Q: What are the target and the starting design?

A: The target is a DUF2249 domain-containing protein from Emticicia, possibly just one domain of it: MTTQQVDNILEKLGDTALLDNFTAVLHEGDLLHILYPTFTLLHYETLIEFCAEEELFFYSANNKGSFQLTLLNDPVYDGE

The starting design is an 82-residue minibinder: MSKKEKKKEKEEELREVLKALAFLIENEPGISIEDVEIIVKNIGPGEYVVEVRLKGNEMRIDIKEADKFIEKAKELLKRVNQ

Computed backbone of the complex, before any changes:
């Protein structure tokens, strides 16, 4: 992801509930990480719609009540 | 169906799996959110994988079988609560 793409994504996310309650945003190469202090399955409805409209992909993990979201331009690799 | 229509249908299936999982966690005694690790991967257009670890036991959910998800999760919970 370019910095300009990240800025555009964050602007569009700001129109959703996905940026209402986050701890941190981190841009790492092709990855945009958003961290949240609490678990919520309700964010998945908005996340699914957002990624479908923006042609993005996501990885998400809930662990011990915290929530990590990672946005990507390419599908998540599922090989192990 | 068009690619967009197939993508929307699979998105609805993912939403149903996640709603069922939320309902299970809220209503099953002996489970707290700290016992559950939920990973959702968007592995292609409208293609998703859900991985759930409950007290160290792992289950992978086929989103096309969302109606069977609750029964599989209940079975897993019985094993870990024994």
């Amino acid at each position: 992801m370019t910095t300009q793409q990240v800025d555009n994504i964050l602007e569009k996310l700001g129109d959703t509930a996905l940026l209402d309650n986050f701890t941190a945003v981190l841009h790492e190469g092709d990855l945009l990480h958003i961290l949240y202090p609490t678990f919520t399955l309700l964010h998945y409805e908005t996340l699914i719609e957002f990624c479908a409209e923006e042609e993005l992909f996501f990885y998400s993990a809930n662990n011990k009540g915290s929530f990590q979201l990672t946005l990507l331009n390419d599908p998540v690799y599922d090989g192990e | 169906m068009s690619k967009k229509e197939k993508k929307k249908e699979k998105e609805e299936e993912l939403r149903e799996v996640l709603k069922a999982l939320a309902f299970l966690i809220e209503n099953e005694p002996g489970i707290s959110i700290e016992d559950v690790e939920i990973i959702v991967k968007n592995i292609g257009p409208g293609e998703y994988v859900v991985e759930v670890r409950l007290k160290g036991n792992e289950m992978r959910i086929d989103i096309k079988e969302a109606d069977k998800f609750i029964e599989k999760a209940k079975e897993l919970l019985k094993r870990v609560n024994q």

Every structure and outcome here is computed, and none is measured.

Q: How does the binder sit?

A: Its first strand pairs with a target strand, with backbone hydrogen bonds from binder I38, V40 and N42 to target N62, S60 and F58. Its first helix lies against a target helix, touching L41, Y44, E45, I48 and A52. Binder K41 and R60 form salt bridges with D78 in a target loop.

Q: Trial 1 is A22Y, in the binder's first helix, where alanine rests against target L41. What happens?

A: The modelled interaction gets stronger, and this becomes the running best. Y22 lies against target T40, L41 and Y44 and hydrogen-bonds to the backbone of target F39. Binder K19 also reaches target L41, while binder R15 and I33 let go of target E45 and F39. The ring probably covers surface that alanine cannot reach, with its hydroxyl adding a polar anchor.

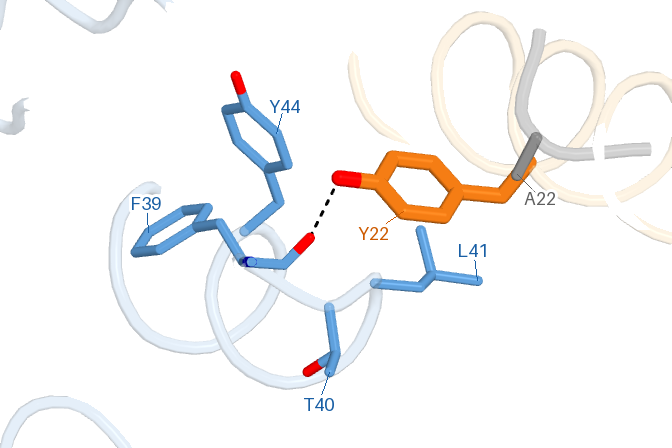
A22Y beside target F39, T40, L41 and Y44, with the old side chain gray, the new one orange and target residues blue. Throughout, dashed lines are the polar contacts of just the one model drawn; the description keeps to bonds found in a majority of the models.

Q: Trial 2 is I33F, at a binder loop residue that now only grazes target N62. Does a ring matter there?

A: The prediction is about the same, so I33 stays. Phenylalanine also just brushes N62, so its extra bulk apparently finds nothing to cover.

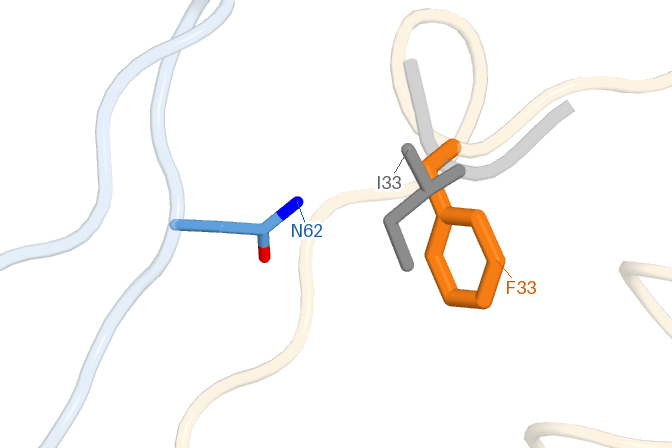
I33F with target N62.

Q: Trial 3 is K7M. This helix lysine touches target A52 in the running best. What follows?

A: The modelled interaction holds level, and K7 is kept. Methionine has no lasting target contact, which suggests that the link to A52 contributes little.

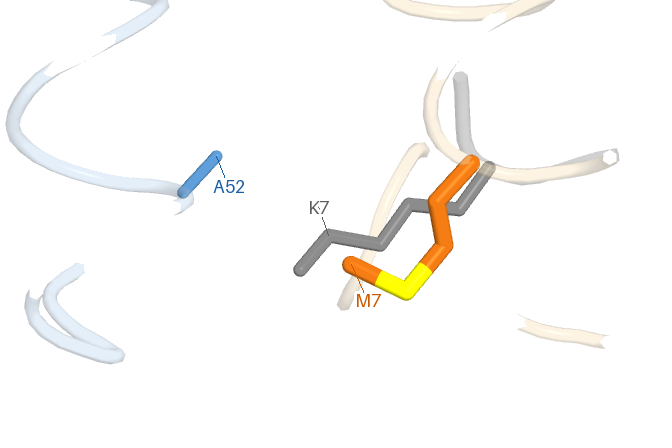
K7M with target A52.

Q: Trial 4 is Y48D, on the binder's second strand, where tyrosine lies against target F58. How does it fare?

A: The design is far less likely to bind, by the model, and is dropped. Aspartate makes no stable target contact and the pose shifts. Binder R15 gains a salt bridge to target E49, but contacts with target A52 and T40 go, as does the backbone bond from binder N42 to target V76. A short, charged side chain is probably a poor substitute for a ring against hydrophobic F58.

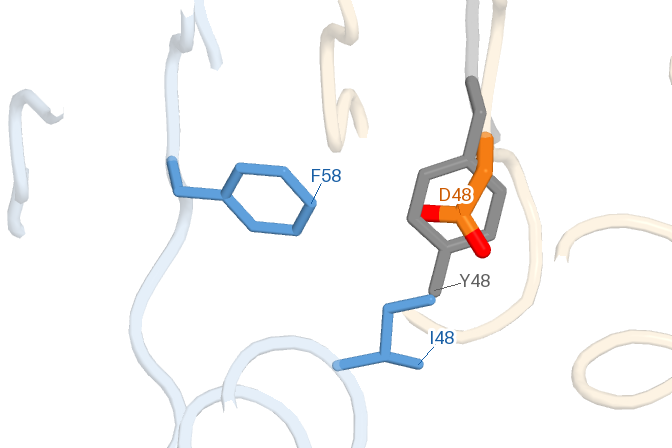
Y48D with target I48 and F58.

Q: Trial 5 combines E11W, K41R, N42H and R60H. Binder E11 touches target I48, K41 lies on target Y59 and V76, and N42 contacts target F57, F58 and V76. K41 and R60 both pair with target D78. What is the result?

A: Together these are expected to hurt badly, and none is kept. The model cannot place the binder with confidence, so there are no new contacts to interpret, and this trial cannot single out a cause.

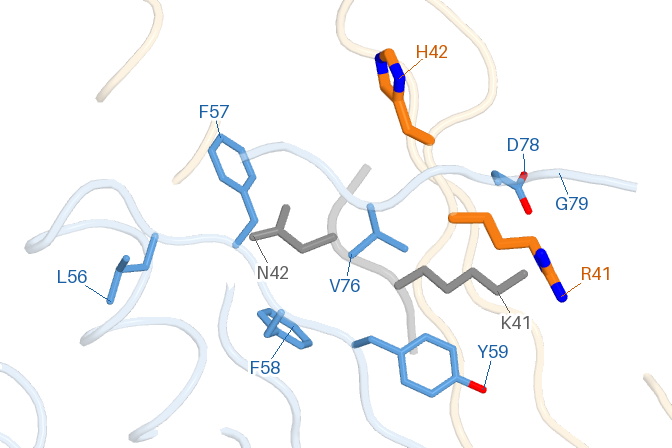
N42H and K41R, with the variant laid onto the earlier pose, beside target L56, F57, F58, Y59, V76, D78 and G79.

Q: Trial 6 is I39V, on the binder's pairing strand, against target Y59 and A61. Does the size matter?

A: The design is about as likely to bind, by the model, and I39 remains. Valine touches the same residues. Both side chains are branched, hydrophobic and suited to strands, which may explain the tolerance.

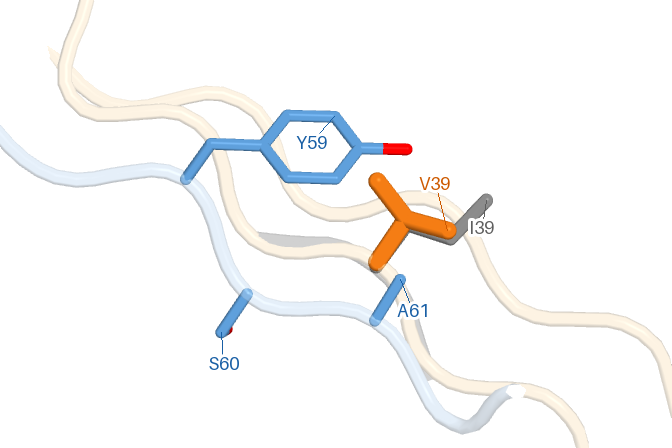
I39V with target Y59, S60 and A61.

Q: Trial 7 is K10L, at a binder helix position with no regular target contact. What comes of it?

A: It is expected to help, and joins Y22 in the running best. Leucine does not settle against the target either, and binder Y22 loses its touch on target T40. The contacts do not explain the gain. Leucine might steady the binder's own helix, but that is conjecture.

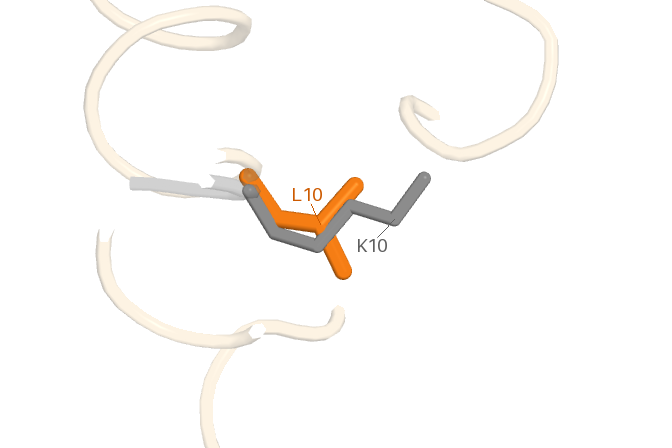
K10L, with no target residue close enough to be drawn.

Q: Trial 8 is N42Q. This binder strand residue lies against target F57 and F58 and pairs with the backbone of F58 and V76. What does a longer amide do?

A: It makes no real difference to the prediction, so N42 stays. Glutamine keeps those contacts and adds a hydrogen bond to the F58 backbone. Meanwhile binder K7 loses its hydrogen bond to target A52, and binder I43 leaves target V76, perhaps offsetting the addition.

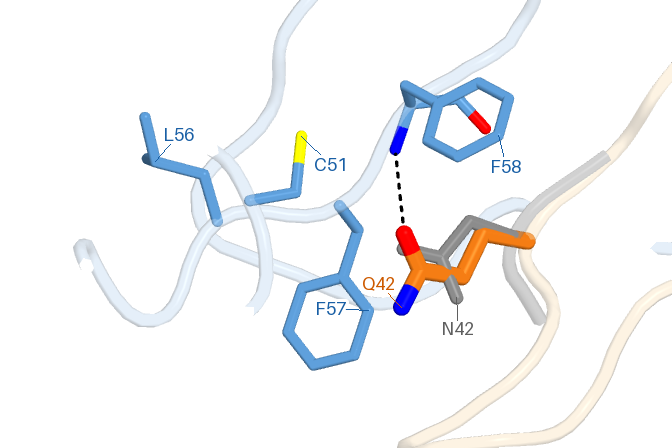
N42Q with target C51, L56, F57 and F58.

Q: Trial 9 is E34D, in a binder loop that skims target K64. Any effect?

A: Predicted binding is essentially unchanged, and the replacement is set aside. Aspartate has no consistent target contact, although binder V36 and I38 gain backbone hydrogen bonds to target N62. Position 34 seems too peripheral for the acid's length to matter.

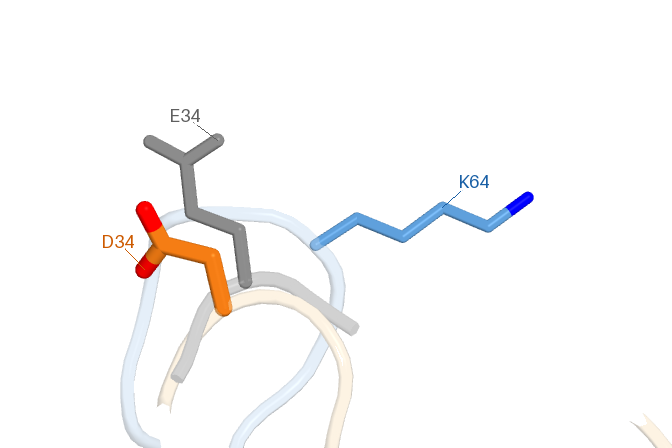
E34D with target K64.

Q: Trial 10 brings together E12R, Y22A, I33F and N42Q. Binder E12 is clear of the target, Y22 engages target F39, L41 and Y44, I33 grazes target N62, and N42 sits at target F57, F58 and V76. How do they fare?

A: The modelled interaction gets weaker, so the running best stands. R12 stays clear, A22 touches only target L41, and F33 moves onto target T40, L41 and Y44. Q42 now contacts target P75 and Y77 and pairs with V76 and D78, while binder K7 and E11 lose the target helix. Losing the tyrosine is a plausible cause given trial 1, but the replacements are not separated here.

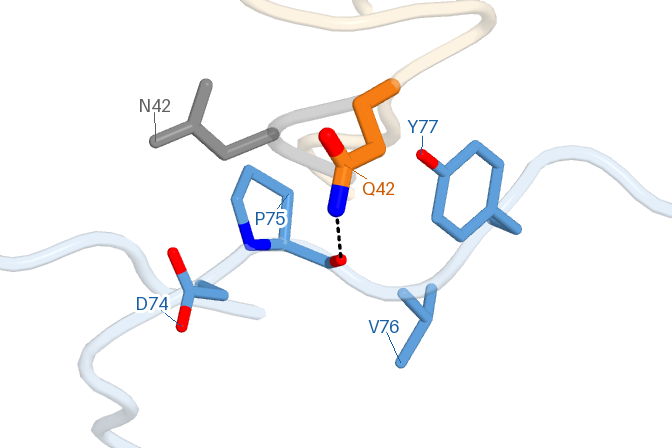
N42Q, with the old binder laid onto the new pose, beside target D74, P75, V76 and Y77.

Q: Trial 11 is L18I, where the binder helix meets target Y44. What does the model say?

A: It finds little to choose between them, and L18 is retained. Isoleucine also rests on Y44, and binder V36 picks up a backbone hydrogen bond to target N62. Either hydrophobic shape seems to serve against this ring.

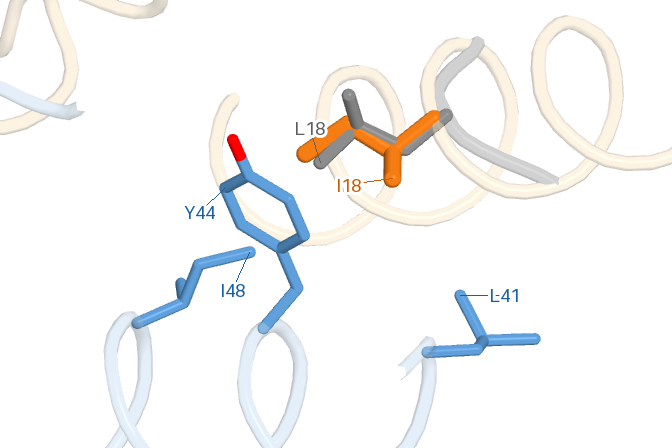
L18I with target L41, Y44 and I48.

Q: Trial 12 is K41R alone. The lysine lies across target Y59 and V76 and forms a salt bridge with target D78. What happens?

A: The modelled interaction gets much weaker, and lysine stays. Arginine still touches Y59 and V76, but the salt bridge is gone. Its longer side chain and broad tip may fit poorly against D78 despite carrying the same charge. This replacement could also account for much of trial 5's result.

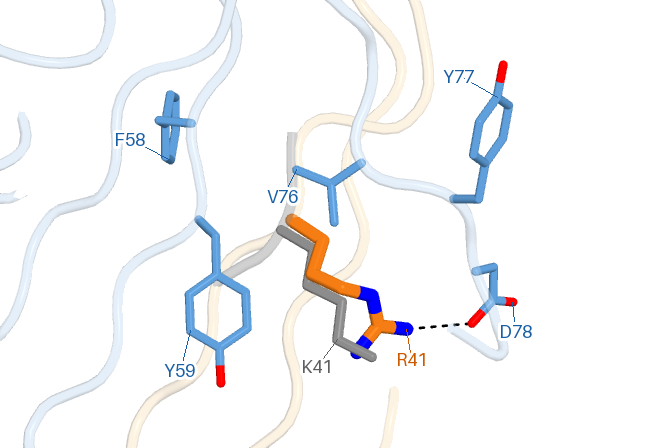
K41R with target F58, Y59, V76, Y77 and D78.

Q: Trial 13 combines K7E, I33F, N42Q and I43T. Binder K7 touches and hydrogen-bonds to target A52, I33 grazes target N62, N42 sits at target F57, F58 and V76, and I43 rests on target V76 and D78. What is the outcome?

A: This design is more likely to bind, by the model, and the whole set enters the running best. E7 leaves the target, F33 only brushes N62, and T43 lightly touches target P75, V76 and D78. Q42 keeps the asparagine's contacts and adds a hydrogen bond to the F58 backbone. I33F and N42Q were each neutral alone, and the others were not tried singly, so no one replacement earns the credit.

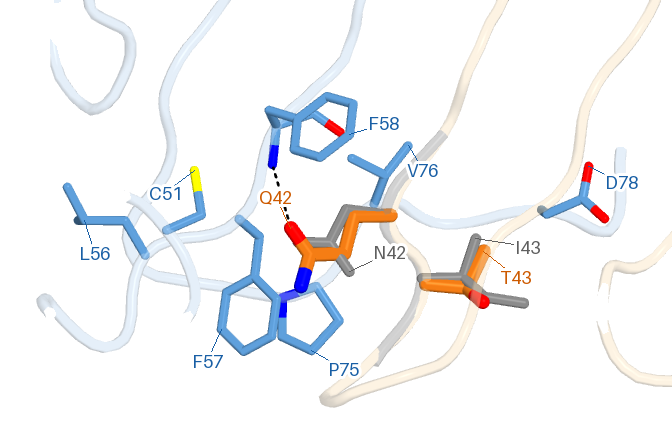
N42Q and I43T with target C51, L56, F57, F58, P75, V76 and D78.

Q: Trial 14 is Q42E, at the glutamine that touches target F57 and F58 and bonds to the backbone of F58 and V76. Does charge matter?

A: The replacement is expected to hurt greatly, and Q42 is kept. The pose shifts, with E42 leaving F57 and F58 to touch target P75 and pair with V76 and D78. The binder helix loses contacts with target I48 and L41 and gains others at A52 and F57, while binder E7 nears the like-charged target E55. Glutamate's side chain cannot donate a hydrogen bond to a backbone carbonyl, and its charge probably sits badly beside the aromatic rings.

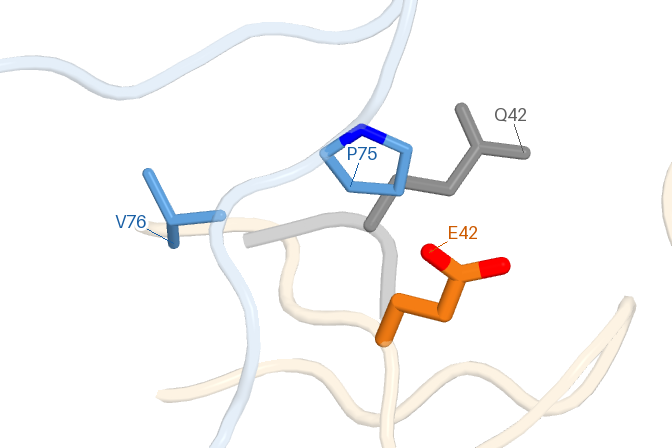
Q42E, with the old binder laid onto the new pose, beside target P75 and V76.

Q: Trial 15 is L14K, where the binder helix presses on target I48. How does that go?

A: Binding becomes far less likely, by the model, so L14 remains. Lysine hardly reaches target I48, and binder R15 loses that residue too, although binder Y48 gains it. The likely cost is placing a charge where leucine supplied a snug hydrophobic contact.

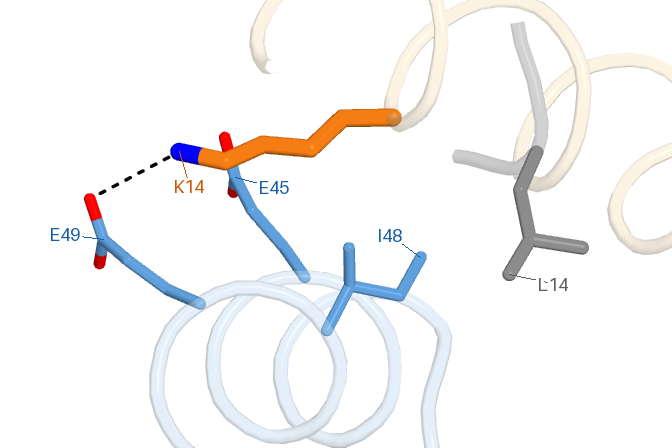
L14K, with the old binder laid onto the new pose, beside target E45, I48 and E49.

Q: Trial 16 is G44I, at the end of the binder's pairing strand, in faint contact with target F57 and P75. What does a side chain do there?

A: It greatly weakens the modelled interaction and is discarded. Isoleucine touches the same residues just as faintly, and binder V36 gains a backbone hydrogen bond to target N62, so the contacts give no explanation. Glycine may permit a backbone bend into the next loop that isoleucine resists.

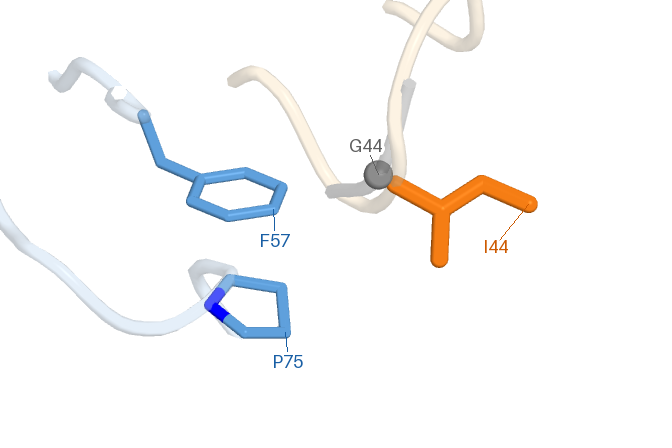
G44I with target F57 and P75.

Q: Trial 17 is I38T, at a binder strand residue whose backbone pairs with target N62. What changes?

A: The design is about equally likely to bind, by the model, and I38 stays. Threonine keeps the backbone bond, presumably because that bond needs only a side chain comfortable in a strand.

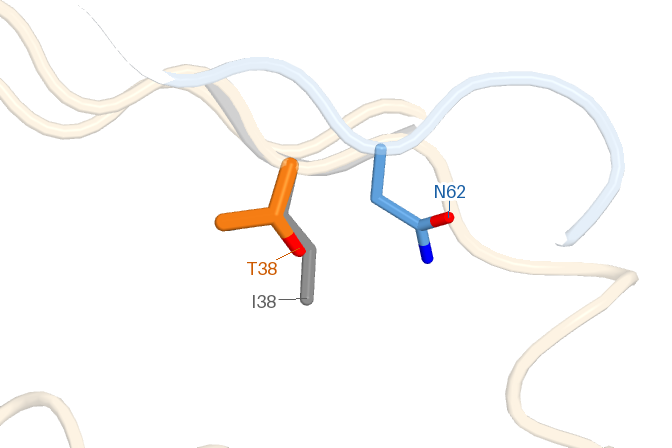
I38T with target N62.

Q: Which design is best overall?

A: The one from trial 13, carrying K7E, K10L, A22Y, I33F, N42Q and I43T. It has a confidently predicted interface and is far more likely to bind than the start, by the model. Its sequence is: MSKKEKEKELEEELREVLKALYFLIENEPGISFEDVEIIVKQTGPGEYVVEVRLKGNEMRIDIKEADKFIEKAKELLKRVNQ

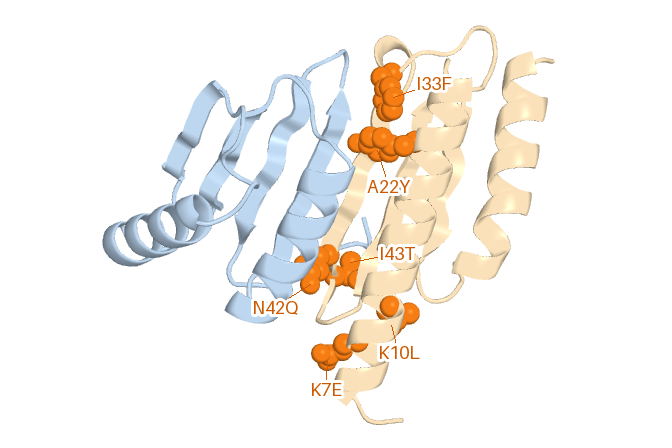
The whole final complex, with the target pale blue, the binder pale orange and side chains that differ from the start as orange spheres.

Q: What does this target want from a binder?

A: The predictions favor a strand paired through binder positions 38, 40 and 42 with target N62, S60 and F58, alongside a helix covering target L41, Y44 and I48. On the helix, they favor leucine at 14, leucine or isoleucine at 18, and tyrosine at 22 reaching the target F39 backbone. Leucine at 10 is also favored, without an evident contact.

On the strands, they favor a branched hydrophobic residue at 39, a neutral amide at 42, glycine at 44 and tyrosine at 48 against target F58. Lysine is preferred at 41, where it joins binder R60 in pairing with target D78.

Binder positions 7, 33, 34 and 38 look tolerant of the replacements tried. The predictions argue against putting charge on the hydrophobic contacts, as in L14K, Q42E and Y48D, and against assuming that arginine can stand in for K41 or that G44 can take a bulky side chain.